Our target was an ATP-binding protein from Bacillota: METVSLVIPSDPKYVTTLRLVTASIARKMGFDIEAVDDLRVCVSEAVNYLFPFNDQIQVKFSEEEDRIVITIIAKAPFDDSKEGRLHRMIMESLLDGVEDREDGLVLSKGL

We started from this nanobody of 113 residues: DVQLVESGGGLVQPGGSLRLSCAASESVFRSYPTAWYRQGPGEQRELVAVIVLGKTLYYADSVKGRFTISRDNAKNMVYLLMSNLRPEDTAVYYCNRLFGGPWGQGTQVTVSS

Computed backbone of the complex, before any changes:
């Protein structure tokens, strides 16, 4: 599929929009309800964690070899606190891949 | 804006049990990890347990084996079952989205003879 890109202000009211877009794309790719819920939780966890460090966040959705790839472009300061570790634990428990980058995060899940 | 409401606190003797309840709206219930926190007298608020989509992800070491977090999807409820309670468990207990805010009023649990 073509890449879908969304830019949201760092404001919690737009997290619902991000979750709806995520659900729509994941359902079109053939993910079941449980996997769609996992993806929705993870995108909201990621952006809620990143909001304090960014004025806006860009999220890109793409498909690679029957995997959804969600690329979050934002400043992502290193954080070894309990909070940072819990965000990571949640995403890793629900997804196949969680990759840190200097300018954000890459989340992925196979069909 | 407070989106989760705590209840079920009370006075209980050491060794006793108590179940706390957390009521959420349907949208919050499905969208966010839910956590129980507690704050004892003169202490900072601490994370007690976390549940997401029916999976338990975390218990504080001080409560492992004694506390159980669970969900009732039909009622949009999250529970904290506390067993073998100790005086050190005395605190105001809060339910919230993990890393969310604002905080509710909480529910007081007092464990004493």
């Amino acid at each position: 599929m073509e890449t879908v890109s969304l830019v949201i202000p760092s404001d919690p009211k737009y997290v619902t929009t991000l979750r709806l877009v995520t659900a729509s794309i994941a359902r079109k790719m053939g993910f079941d309800i449980e996997a769609v819920d996992d993806l929705r939780v993870c995108v909201s966890e990621a952006v809620n964690y990143l909001f304090p460090f960014n004025d806006q966040i860009q999220v890109k959705f793409s498909e690679e070899e029957d995997r959804i790839v969600i690329t979050i472009i934002a400043k992502a300061p290193f954080d070894d606190s309990k909070e940072g570790r819990l965000h990571r634990m949640i995403m890793e428990s629900l997804l196949d891949g969680v990759e840190d980058r200097e300018d954000g995060l890459v989340l992925s899940k196979g069909l | 804006d407070v989106q989760l409401v705590e209840s079920g606190g009370g006075l209980v003797q050491p060794g006793g049990s108590l179940r706390l309840s957390c009521a959420a709206s349907e949208s919050v219930f499905r969208s966010y990890p839910t956590a129980w926190y507690r704050q004892g007298p003169g202490e900072q608020r601490e994370l007690v347990a976390v549940i997401v989509l029916g999976k338990t992800l975390y218990y504080a070491d001080s409560v492992k084996g004694r506390f159980t977090i669970s969900r009732d999807n039909a009622k949009n409820m999250v529970y904290l079952l506390m067993s073998n309670l100790r005086p050190e468990d005395t605190a105001v207990y809060y339910c919230n989205r993990l890393f969310g805010g604002p905080w509710g009023q909480g529910t007081q649990v007092t464990v004493s003879s």

The site lay on the target's helices, where hydrophobic V41, L86, M89, I90 and L94 sat among charged residues, including R19, D37, D38, R40 and E45. The nanobody met it with all three CDR loops. Structures and binding outcomes alike were computed, with no experiment behind them. Throughout, the residues we substitute belong to the binder, and the partners they touch belong to the target.

## Position 99

We began in CDR3 with F to N at position 99, where the ring had rested against target E83, L86 and H87. The variant ranked about level with the start, which remained the parent. N99 only grazed H87, but new contacts elsewhere, from binder S31 to R19 and L98 to L86, may have compensated.

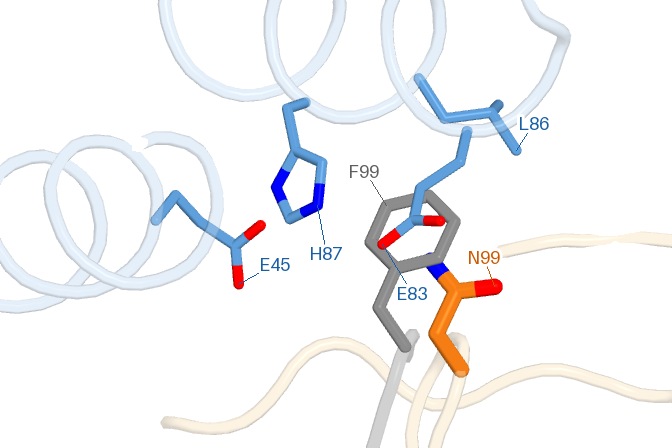
F to N at position 99, old side chain gray and new orange, with target E45, E83, L86 and H87 in blue. Only one of the repeated predictions is pictured each time, with dashes for its possible hydrogen bonds; a bond that most other predictions lack is treated as absent in the text.

## Positions 29 and 55

Next came F to L at position 29 in CDR1 and K to R at position 55 in CDR2. F29 had no lasting partner, while K55 lay against L94. This variant was predicted to bind better and became the parent. R55 kept L94, formed salt bridges with E34 and D38, and hydrogen-bonded to the S93 backbone. Arginine's broad guanidinium group was the likely cause, since L29 made no stable contact, but neither substitution was tested alone.

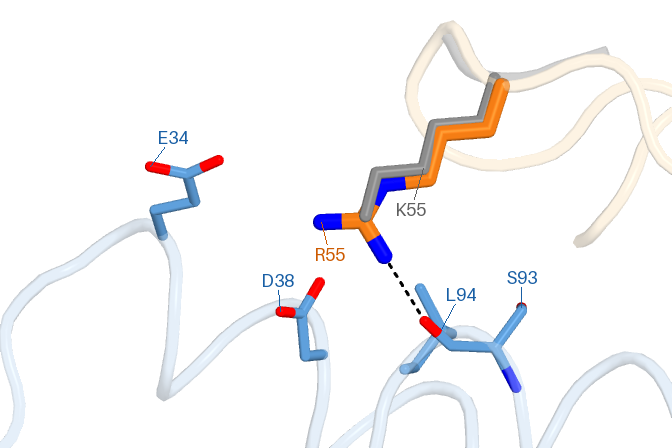
K to R at position 55, with target E34, D38, S93 and L94.

## Positions 52 and 99

V to P at position 52, a CDR2 contact with V41, accompanied F to Y at position 99, beside E83, L86 and H87. The modelled interface deteriorated, so the parent stayed. The nanobody shifted: Y99 hydrogen-bonded to E45, the proline only brushed I90, and binder R30 lost its salt bridge to D37. The new contacts apparently did not repay those lost.

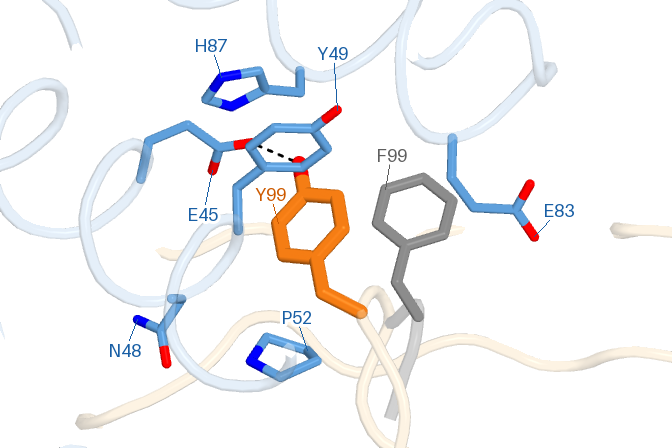
F to Y at position 99, the old binder overlaid on the new pose, with target E45, N48, Y49, E83 and H87.

## Positions 30 and 31

In CDR1, we had R to K at position 30 and S to D at position 31. R30 had paired with D37, while S31 skimmed R19, R40 and V41. The ranking hardly moved, and neither was kept. D31 bridged to both target arginines, but K30 lost the D37 bridge, suggesting that a gain and a loss cancelled.

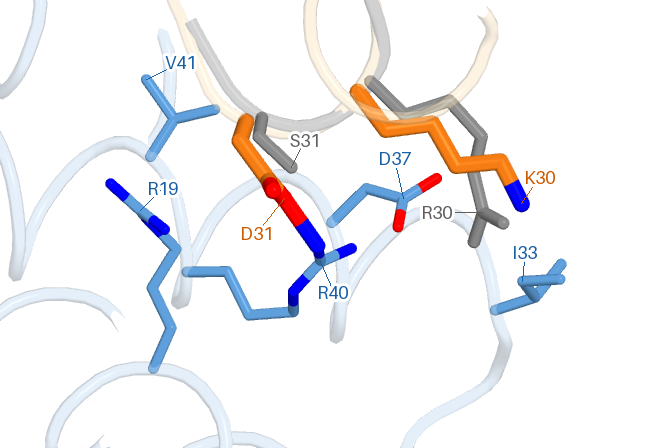
R to K at position 30 and S to D at position 31, with target R19, D37, R40 and V41.

## Positions 53 and 55

Now consider L to Y at position 53 with R to V at position 55. L53 had covered D37, D38 and V41, and R55 had engaged E34, D38, S93 and L94. The variant ranked far lower. It could not be placed reliably, so no contacts explained the result, though crowding by tyrosine and loss of arginine's charge were both plausible.

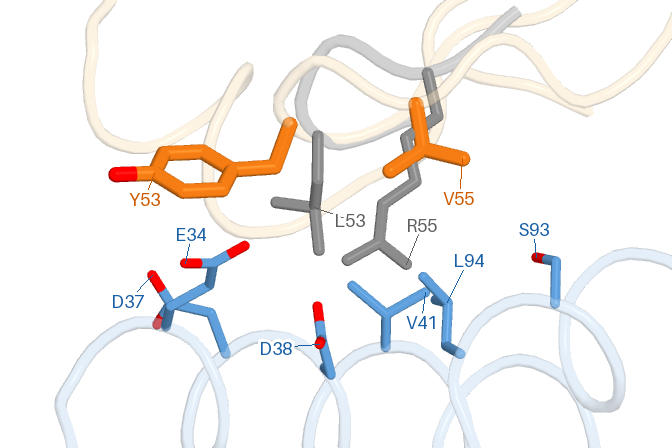
L to Y at position 53 and R to V at position 55, with target E34, D37, D38, V41, S93 and L94.

## Position 31

S to E at position 31 replaced the serine that lightly touched R19, R40 and V41. Predicted binding was essentially unchanged, and the parent stood. E31 formed salt bridges with R19 and R40, but perhaps desolvating and ordering its flexible side chain cost as much as they returned.

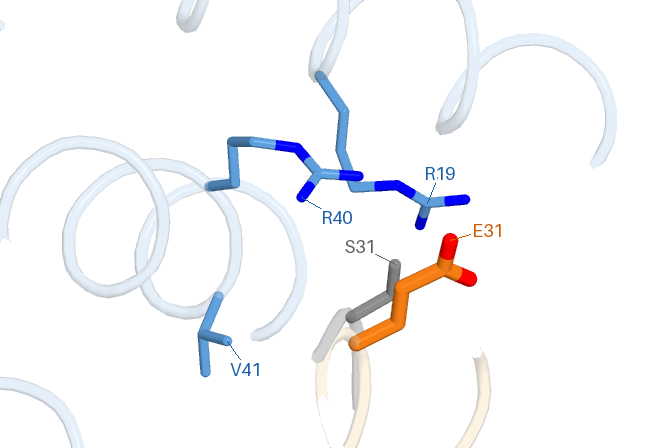
S to E at position 31, with target R19, R40 and V41.

## Position 31 again

What about S to D at position 31, beside those same residues? This was computed to be favorable and was carried forward. D31 leaned on R19 and paired with R40, possibly delivering its charge with less flexibility to lose. The comparison also suggested that lysine at position 30 had masked this benefit earlier.

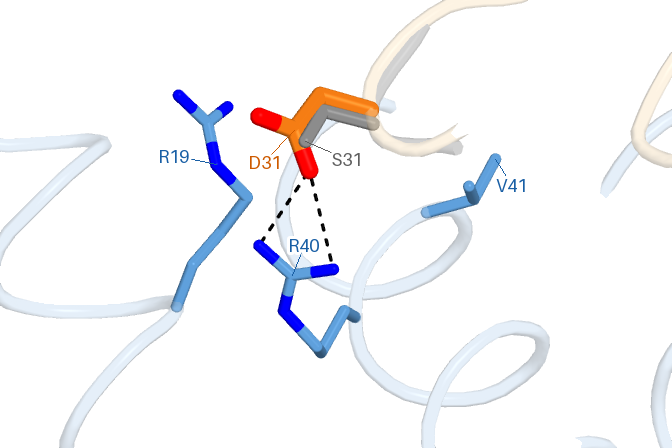
S to D at position 31, with target R19, R40 and V41.

## Positions 31 and 33

D to K at position 31 came with P to A at position 33. The aspartate had engaged R19 and R40, and the CDR1 proline had nestled against V41, E45 and I90. The pair was far inferior by the score. K31 hydrogen-bonded to T16 but lost the R40 bridge, and A33 offered only a backbone hydrogen bond to E45. Both a positive charge beside arginines and the lost packing could have hurt.

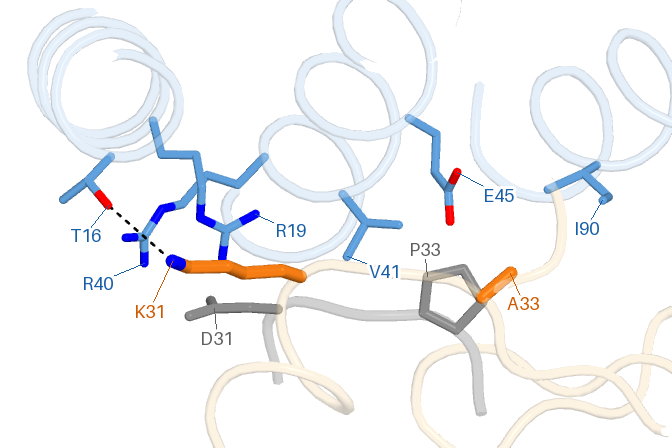
D to K at position 31 and P to A at position 33, with target T16, R19, R40, V41, E45 and I90.

## Position 33

P to R at position 33 changed only that contact with V41, E45 and I90. The variant was predicted to bind much worse. R33 gained a salt bridge to E45 but gave up both hydrophobic partners, and binder D31 and L53 lost some packing. Proline's compact, rigid ring probably suited this spot better than a complementary charge did.

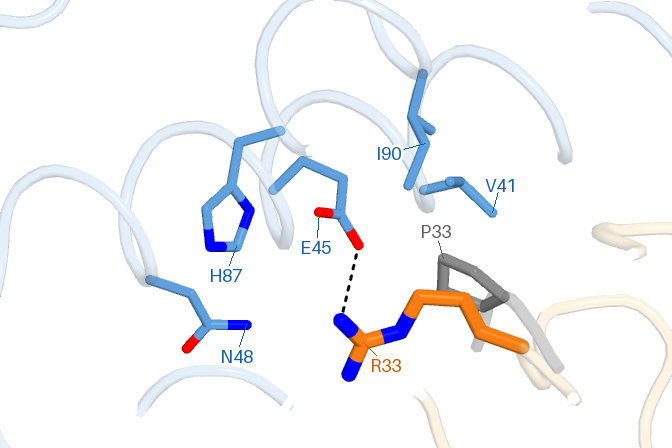
P to R at position 33, with target V41, E45, N48, H87 and I90.

## Positions 33 and 99

Then came P to V at position 33, facing V41, E45 and I90, and F to L at position 99, facing E83, L86 and H87. The modelled interface deteriorated sharply. V33 lost V41, and L99 retained only H87. Staying hydrophobic was evidently not enough, perhaps because shape mattered too.

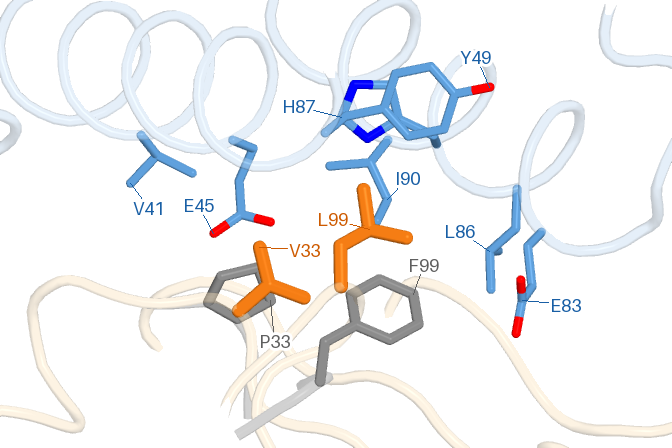
P to V at position 33 and F to L at position 99, with target V41, E45, E83, L86, H87 and I90.

## Position 99 again

F to L at position 99 then appeared alone, replacing the ring on E83, L86 and H87. It ranked lower than the parent. Leucine reached E83 and H87 but missed L86, presumably lacking the ring's breadth. The steeper fall of the preceding pair implied that valine at position 33 had carried its own cost.

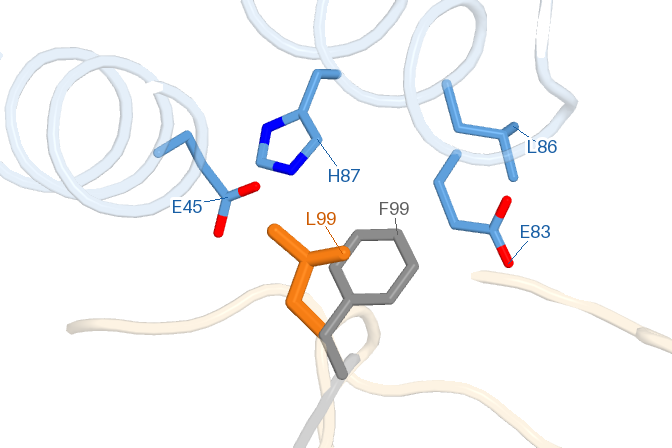
F to L at position 99, with target E45, E83, L86 and H87.

## Positions 32 and 99

Y to M at position 32, where tyrosine had just grazed R19, joined F to Y at position 99, on that same patch around H87. The combination was computed to be strongly unfavorable. Y99 kept the ring's partners and added a hydrogen bond to the H87 backbone, while M32 had no stable partner and binder P33 lost V41. These modest changes did not readily explain so large a drop.

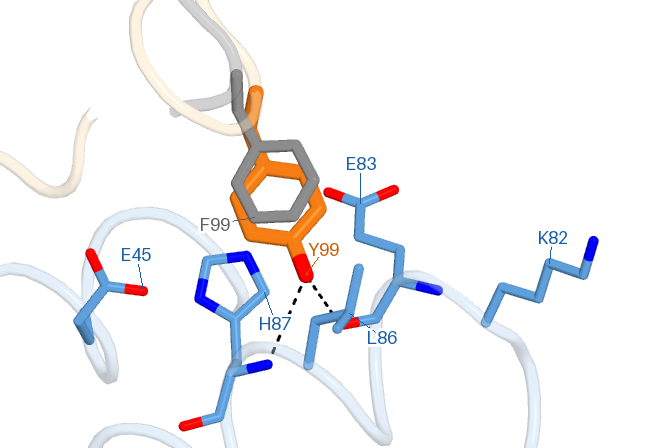
F to Y at position 99, with target E45, K82, E83, L86 and H87.

## Positions 58 and 99

Another variant combined Y to V at position 58 in CDR2 with F to Y at position 99. Y58 had lain against M89, and F99 against E83, L86 and H87. Predicted binding was far worse. Y99 hydrogen-bonded to E45 and H87, but V58 scarcely reached the target, and binder P33 and L57 both lost I90. Trading hydrophobic packing for polar contacts may have been a poor bargain.

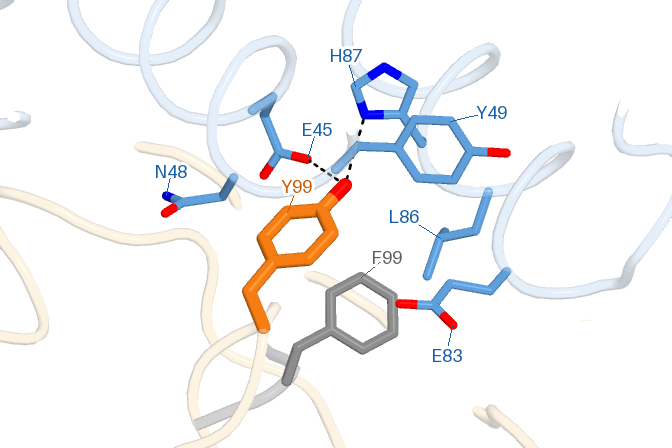
F to Y at position 99, with target E45, N48, Y49, E83, L86 and H87.

## Positions 31 and 57

Still on the parent carrying L29, D31 and R55, we had D to E at position 31 and L to I at position 57. D31 had engaged R19 and R40, and L57, in CDR2, had touched I90. The modelled interface improved, and both were kept. E31 bridged to both arginines, while I57 spanned M89 and I90, although binder P33 lost V41 and Y58 lost M89. Glutamate's earlier neutral showing pointed toward isoleucine's branching as the benefit, but no variant isolated it.

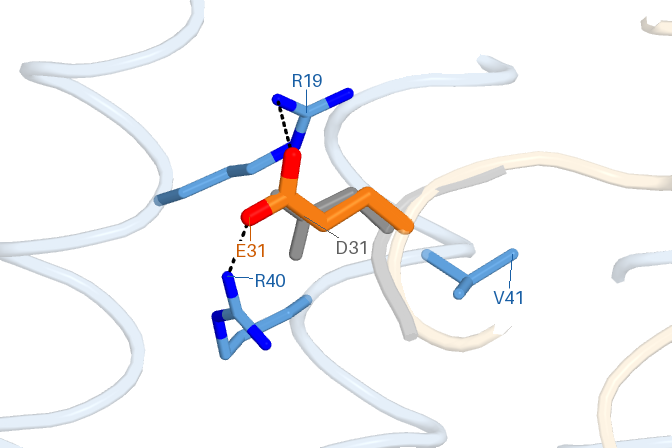
D to E at position 31, with target R19, R40 and V41.

## Positions 54 and 58

Within CDR2, G to D at position 54 accompanied Y to E at position 58. Glycine had no regular partner, whereas Y58 now rested on K82 and L86 and hydrogen-bonded to K82. This variant was inferior by the score. D54 found no partner, and E58 only brushed L86 and M89. Losing the aromatic ring, glycine's backbone freedom, or both could have been responsible.

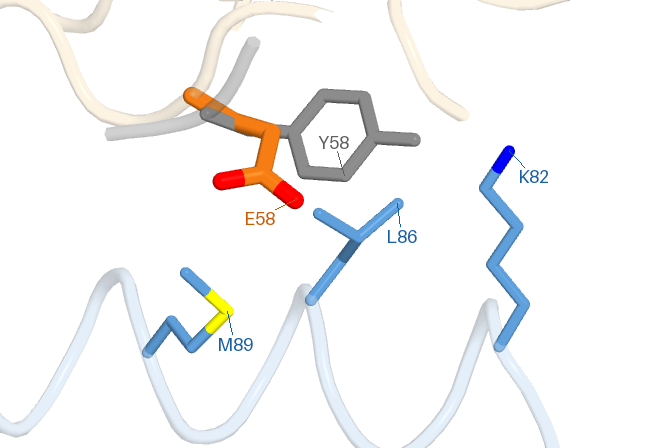
Y to E at position 58, with target K82, L86 and M89.

## Positions 31 and 54

E to D at position 31 shortened the side chain bridging R19 and R40, while G to D at position 54 again replaced the unengaged glycine. The variant ranked lower. D31 kept only the R40 bridge and sat near the target's like-charged D37, and D54 still made no lasting contact. Repulsion may have contributed, as may D54, which this variant shared with the preceding one.

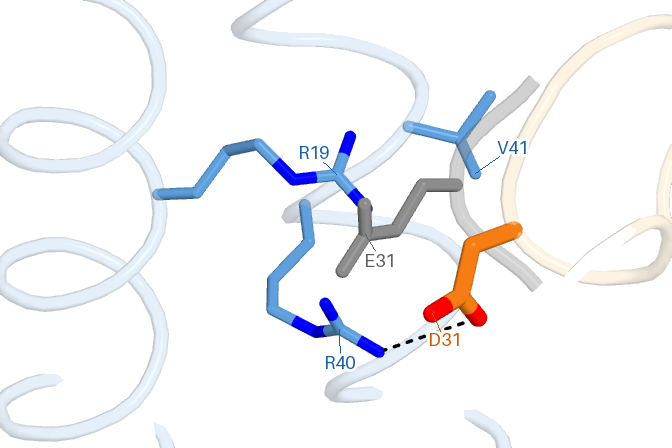
E to D at position 31, with target R19, R40 and V41.

## The resulting design

The best design combined F to L at position 29, S to E at position 31, K to R at position 55 and L to I at position 57. It ranked far higher than the start, with moderate confidence in its predicted interface.

Its sequence was: DVQLVESGGGLVQPGGSLRLSCAASESVLREYPTAWYRQGPGEQRELVAVIVLGRTIYYADSVKGRFTISRDNAKNMVYLLMSNLRPEDTAVYYCNRLFGGPWGQGTQVTVSS

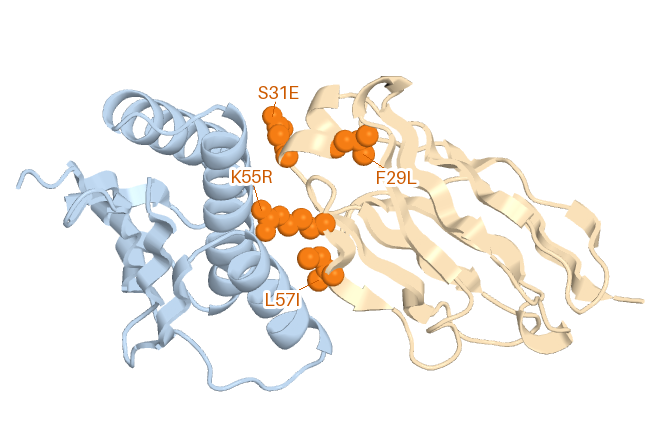
The final complex, target pale blue and binder pale orange, with side chains that differ from the start as orange spheres.

So what did this target want? The predictions favored matched charges: binder R30 against target D37, an acid at position 31 against R19 and R40, and R55 against D38 and the S93 backbone. They also favored close hydrophobic packing, with binder P33, V52 and I57 around I90, L53 on V41, and Y58, L98 and F99 around L86.

They argued against replacing the proline at position 33 or putting leucine at position 99. Tyrosine at 99, aspartate at 54, lysine at 31 and loss of the ring at 58 also appeared only in lower-ranked variants, though always alongside another substitution. Above all, the predictions favored adding polar contacts where the existing packing largely survived.